Side-chain edits in a minibinder against a Mycena ricin B lectin domain

A loop tryptophan, offering a broad aromatic surface, is the most distinctive residue of the site examined here on a ricin B lectin domain-containing protein from Mycena. All structures and outcomes below are model predictions, and none comes from experiment.

Target sequence: MAAPACAILGAFTLVDFQGHVLDVANAVNPVISQTRNPTATTNQQWELATVNNGHAVLASGLSGPQGEVVLGWDTTFNLPNPTFMQALVGPGTDIAFELECVNSTSANFIDGATGLALTAWAAGSGSTISPVTFEFFTGRAQQVWTLEALD

Starting binder sequence: MKFKSADELYEIYLEELNEIAKDLSEEKRKILRQLLYAAAQVIYYMAKYPDMREDKFEYLDIVIEKAREVDEKVAKVVEEMKEKFEKDIEEEQ

The 93-residue binder met the target through its second and third helices and the loop between them. Binder Tyr45 and Lys56 lay against that tryptophan, Trp121, while binder Tyr59 touched the target's Phe84 and Phe136. Each mutant was made from the running best and compared with it. All edits were in the binder.

1. Tyr49→Phe with Val63→His ranked better. In the binder's loop, Phe49 kept the contact with target Pro131 and added Ile129, nonpolar neighbours that plausibly suit a ring without a hydroxyl. In helix 3, His63 hydrogen-bonded to target Thr83, where valine had made no stable contact. Either edit could account for the gain, and both were carried forward.

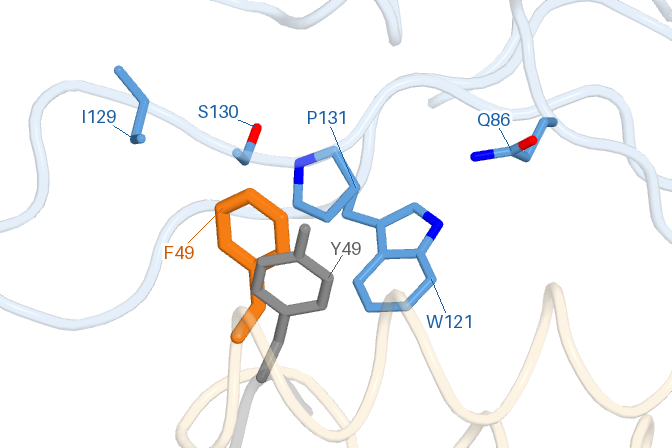
Tyr49→Phe near target Trp121, Ile129 and Pro131, with the old side chain gray, the new one orange and target residues blue. Dashes in these pictures mark polar contacts in a single prediction; a bond that most other predictions lack is treated as absent in the text.

2. Gln41→Arg with Asp51→Gln was far less likely to bind, by the model, which could not place the binder reliably. Gln41 in helix 2 had rested on target Gln86, and Asp51 in helix 3 had only grazed Gly124 and Ser125. Both edits lengthened a side chain and made the binder more positive, but their effects could not be separated.

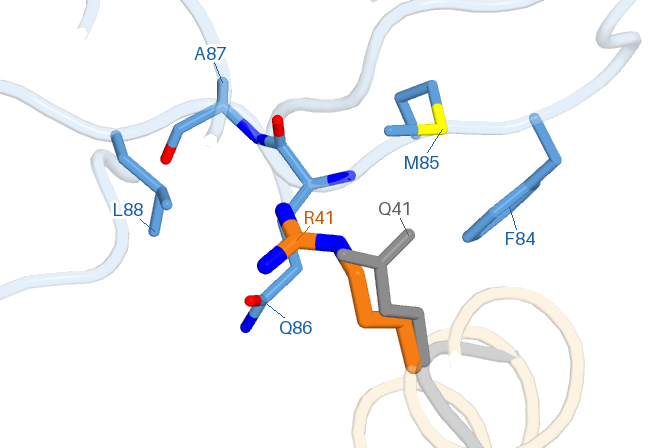
Gln41→Arg, overlaid on the earlier pose, near target Phe84, Met85 and Gln86.

3. Gln34→Met with Val42→Ala was predicted to destabilize the complex greatly, leaving no dependable binding geometry. Both positions lie in helix 2, where Gln34 had touched target Phe77 and Leu79, and Val42 had touched Phe84. Shrinking the valine may have left a gap beside that ring, although the loss of glutamine's polar amide could also have mattered.

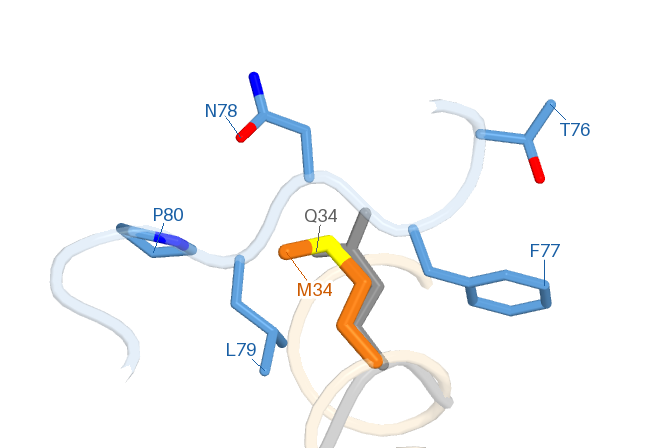
Gln34→Met, superposed on the earlier pose, beside target Phe77, Leu79 and Pro80.

4. With Tyr37→Pro and Asp51→Asn, predicted affinity was lower. Pro37 still touched target Phe77, and Asn51 settled against Gly124, but binder Gln34 lost Leu79 and binder Tyr45 lost Thr133. Proline lacks a backbone amide hydrogen and may have distorted helix 2, though it was not tested alone.

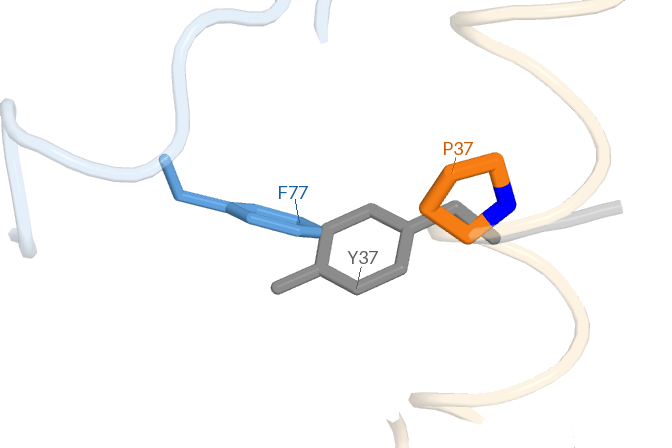
Tyr37→Pro beside target Phe77, with the old binder laid onto the new pose.

5. Leu35→Ser was predicted to diminish binding. This helix 2 leucine had leaned on target Leu79, whereas serine made no lasting contact. The small polar side chain probably gave up useful hydrophobic packing, and the running best remained the first mutant.

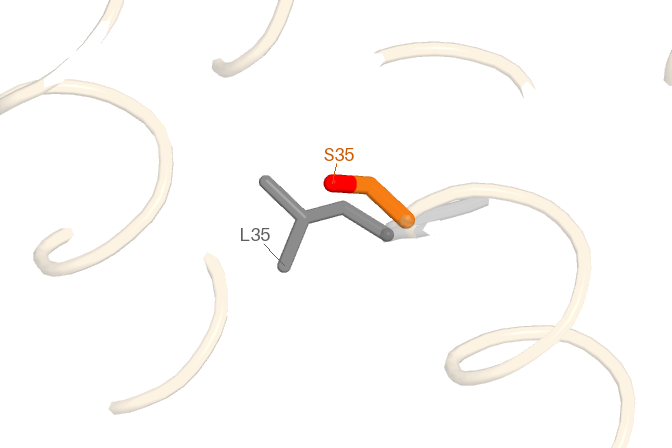
Leu35→Ser, with the old binder laid onto the new pose and no target residue near enough to draw.

6. Tyr45→Arg ranked worse. From helix 2, the tyrosine had spanned target Pro30, Phe84, Gln86, Trp121, Pro131 and Thr133. Arginine retained Phe84, Gln86 and Trp121 and hydrogen-bonded to Gln86, but no longer reached the rest. Placing a charge between the target's aromatic rings may have cost more than the hydrogen bond returned.

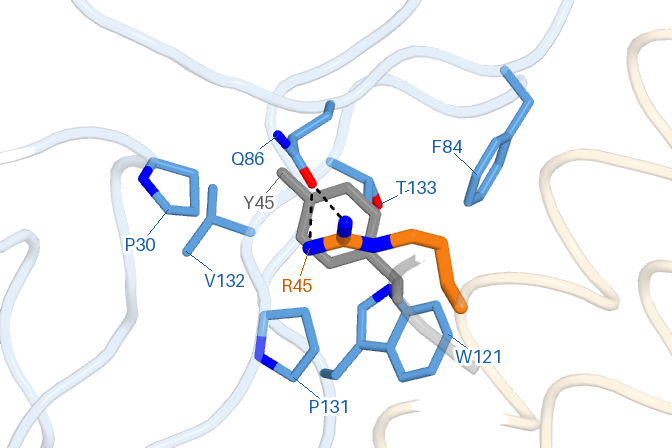
Tyr45→Arg among target Phe84, Gln86, Trp121 and Pro131.

7. Met52→Ser was predicted to boost binding greatly. Near the start of helix 3, methionine had lain across target Trp121, Ala123, Gly124 and Ser130. Serine kept Trp121 and formed a hydrogen bond with the backbone of Ala122. Additional contacts appeared nearby: binder Met46 met Trp121, binder Asp51 made a backbone-to-backbone hydrogen bond with Gly124, and binder Lys56 hydrogen-bonded to Gln142. The smaller residue apparently let the helix fit more closely against this target loop. This mutant became the running best.

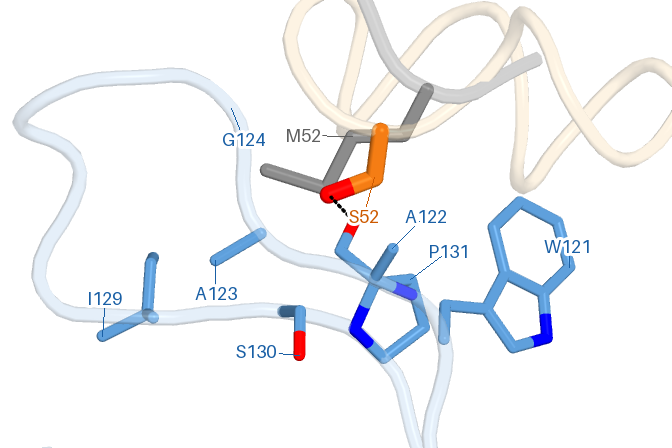
Met52→Ser beside target Trp121, Ala122, Ala123 and Gly124.

8. Val42→Leu with the reversion Ser52→Met was less likely to bind, by the model. Leu42 added target Trp121 to its Phe84 contact. Met52 returned to Ala123, Gly124 and Ser130, but the hydrogen bonds to the Ala122 and Gly124 backbones disappeared, and binder Phe49 lost Ile129 and Ser130. This agreed with a preference for serine at position 52 and left the leucine's own effect unresolved.

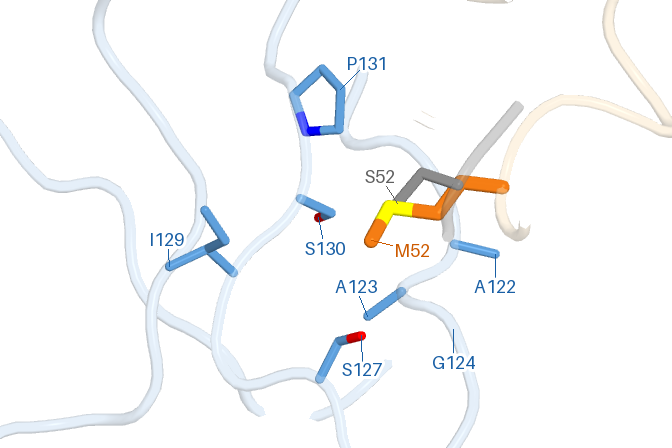
Ser52→Met against target Ala123, Gly124 and Ser130.

9. Predicted affinity was far lower for Gln34→Glu with Lys56→Leu, and no credible placement emerged. Gln34 had touched target Leu79 and Pro80. Lys56, in helix 3, had lain along Trp121, formed a salt bridge with Glu135 and hydrogen-bonded to Gln142, despite the like charge of nearby Arg140. Leucine can make neither polar interaction, which offers a likely explanation, although the new charge at position 34 may have contributed.

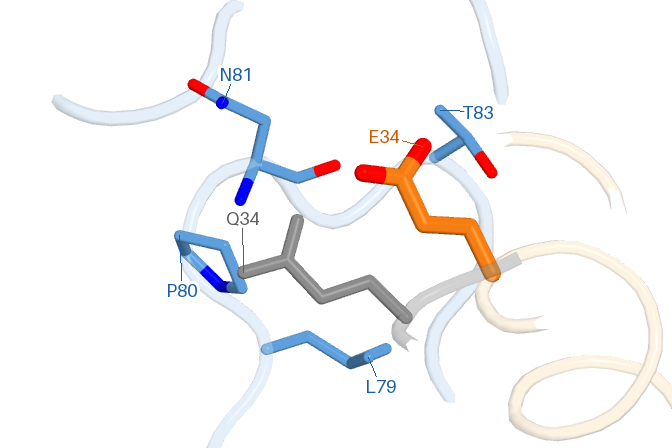
Gln34→Glu near target Leu79, Pro80, Asn81 and Thr83.

10. Asp7→Asn with Lys56→Trp ranked far worse, and the binder adopted a different pose. Position 7, in helix 1, made no persistent target contact in either form. Trp56 lay against target Pro30, Ile32 and Ile129, having given up the lysine's contacts with Trp121, Glu135 and Gln142. Loss of the salt bridge was again a plausible cause.

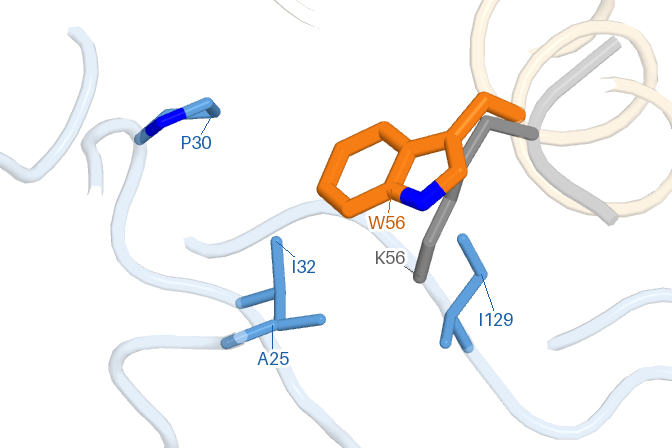
Lys56→Trp near target Pro30, Ile32 and Ile129, with the old binder laid onto the new pose.

11. Arg53→Met was predicted to destabilize the complex. The helix 3 arginine had only brushed target Trp121, and methionine had no regular partner. Binder Gln34 also lost Pro80, but these small differences did not explain the outcome.

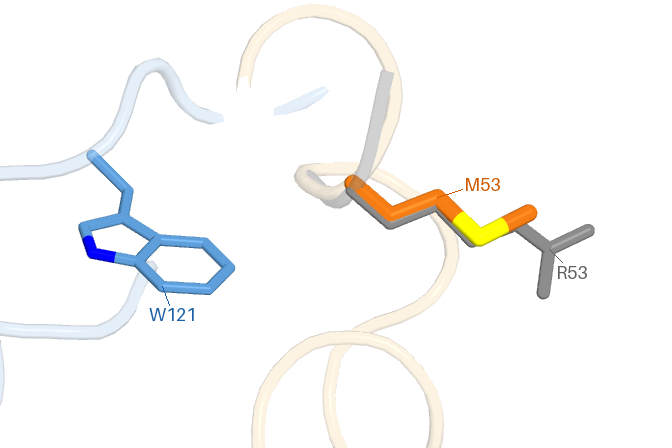
Arg53→Met near target Trp121.

12. Tyr45→Glu with Lys66→Val was predicted to diminish binding severely, and the model found no convincing arrangement of the pair. Tyr45 had covered a patch including target Trp121 and Pro131 and hydrogen-bonded to Gln86, while Lys66 in helix 3 had reached Phe136. A carboxylate probably suited that largely nonpolar patch poorly, and valine may have been too short to reach Phe136.

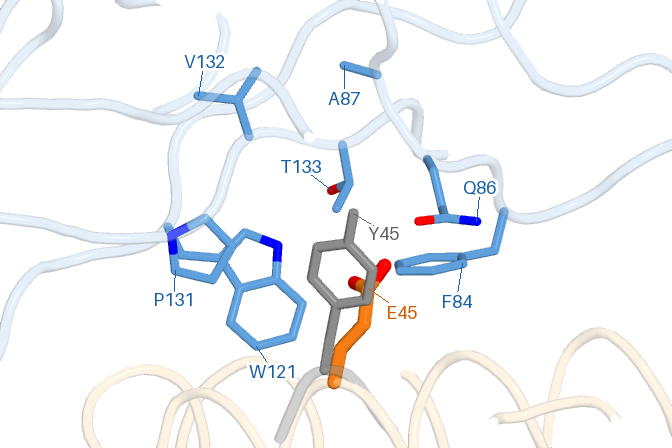
Tyr45→Glu, overlaid on the earlier pose, among target Phe84, Gln86, Trp121 and Pro131.

13. The reversion Phe49→Tyr with Tyr59→Pro ranked far worse. Tyr49 kept target Pro131 but exchanged Ile129 and Ser130 for Trp121. Pro59 retained only Phe84, losing the tyrosine's packing on Glu135 and Phe136 and its hydrogen bonds to the Thr83 and Phe136 backbones. Binder Lys56 also lost Trp121 and Glu135, with binder Arg53 taking over both. Proline within helix 3 was the likelier cause, though it was not isolated.

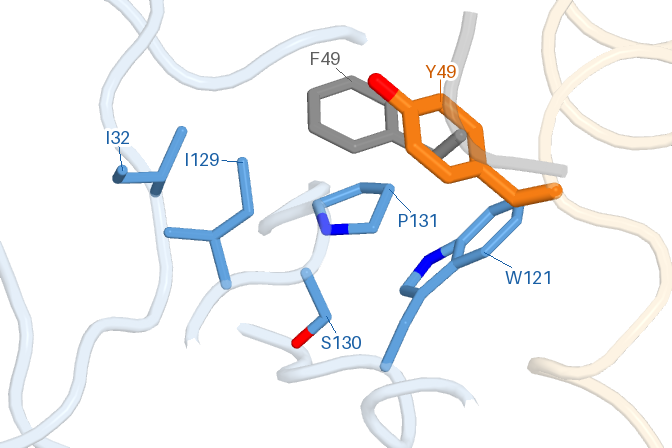
Phe49→Tyr near target Trp121, Ile129, Ser130 and Pro131.

14. For Tyr45→Leu with Lys66→Arg, predicted affinity was higher. Leu45 packed against target Phe84, Gln86 and Trp121, giving up the tyrosine's wider reach and its hydrogen bond. Arg66 touched Phe136 as lysine had, and binder Gln34 shifted from Pro80 to Asn81 and Pro82, gaining a hydrogen bond to Thr83. Leucine shared its partners with the arginine of mutant 6, suggesting that nonpolar character mattered more at position 45 than reach. Neither edit could be credited alone, and both were kept.

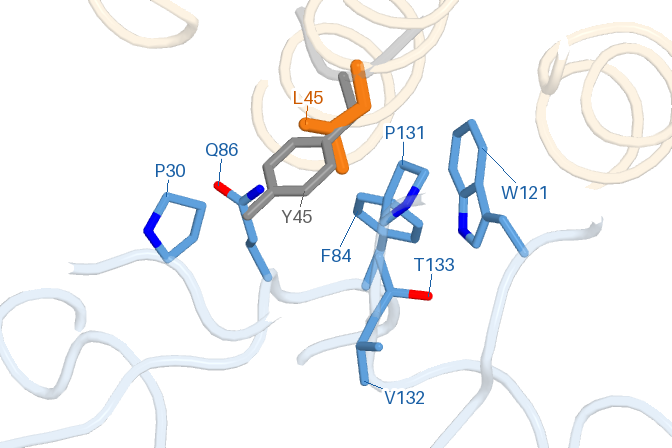
Tyr45→Leu among target Phe84, Gln86 and Trp121.

15. Ala38→Asp with Tyr59→Pro was predicted to destabilize the complex greatly. In helix 2, alanine had only skimmed target Thr83 and Phe84, whereas Asp38 hydrogen-bonded to both the side chain and backbone of Thr83. However, binder Gln34 lost its bond to Thr83 and binder His63 its packing there. Pro59 merely grazed Glu135, abandoning the tyrosine's other contacts. Both mutants with this proline fared badly, which pointed to it without clearing the aspartate.

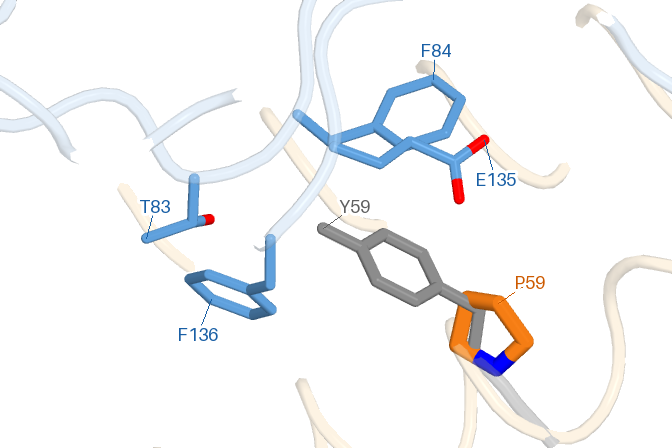
Tyr59→Pro near target Thr83, Phe84, Glu135 and Phe136.

The best design overall was mutant 14, which carried Tyr45→Leu, Tyr49→Phe, Met52→Ser, Val63→His and Lys66→Arg. It ranked far better than the starting binder, and its interface was predicted with confidence.

Final binder sequence: MKFKSADELYEIYLEELNEIAKDLSEEKRKILRQLLYAAAQVIYLMAKFPDSREDKFEYLDIHIERAREVDEKVAKVVEEMKEKFEKDIEEEQ

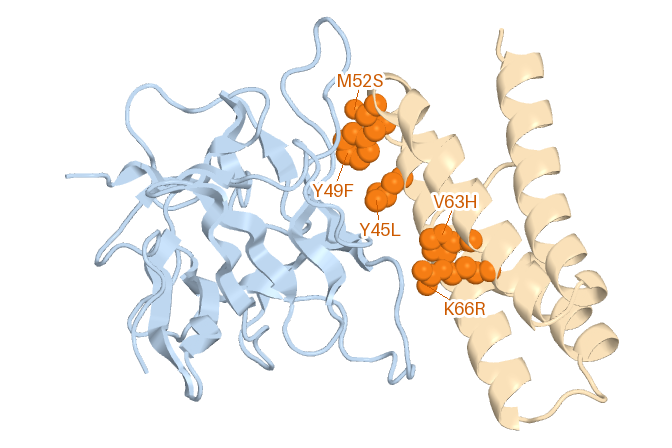
The final complex, with the target pale blue, the binder pale orange and side chains that differ from the start shown as orange spheres.

The predictions favored a binder that covers target Phe84 and Trp121 with nonpolar side chains, here Val42, Leu45 and Met46, and sets Phe49 against target Ile129 and Pro131. The clearest single preference was for a small hydrogen-bonding serine at binder position 52, beside the backbone of target Ala122. Paired edits also supported keeping binder Lys56 for target Glu135 and Gln142, and binder Tyr59 for its packing and backbone hydrogen bonds around target Phe84 and Phe136. At the margins, the best design offered polar Gln34 and His63 to target Thr83 and a long Arg66 to target Phe136, and retaining binder Leu35 and Arg53 was favored. The predictions argued against a charge at binder position 45, methionine at 52, hydrophobic replacements for Lys56 and proline within either contacting helix.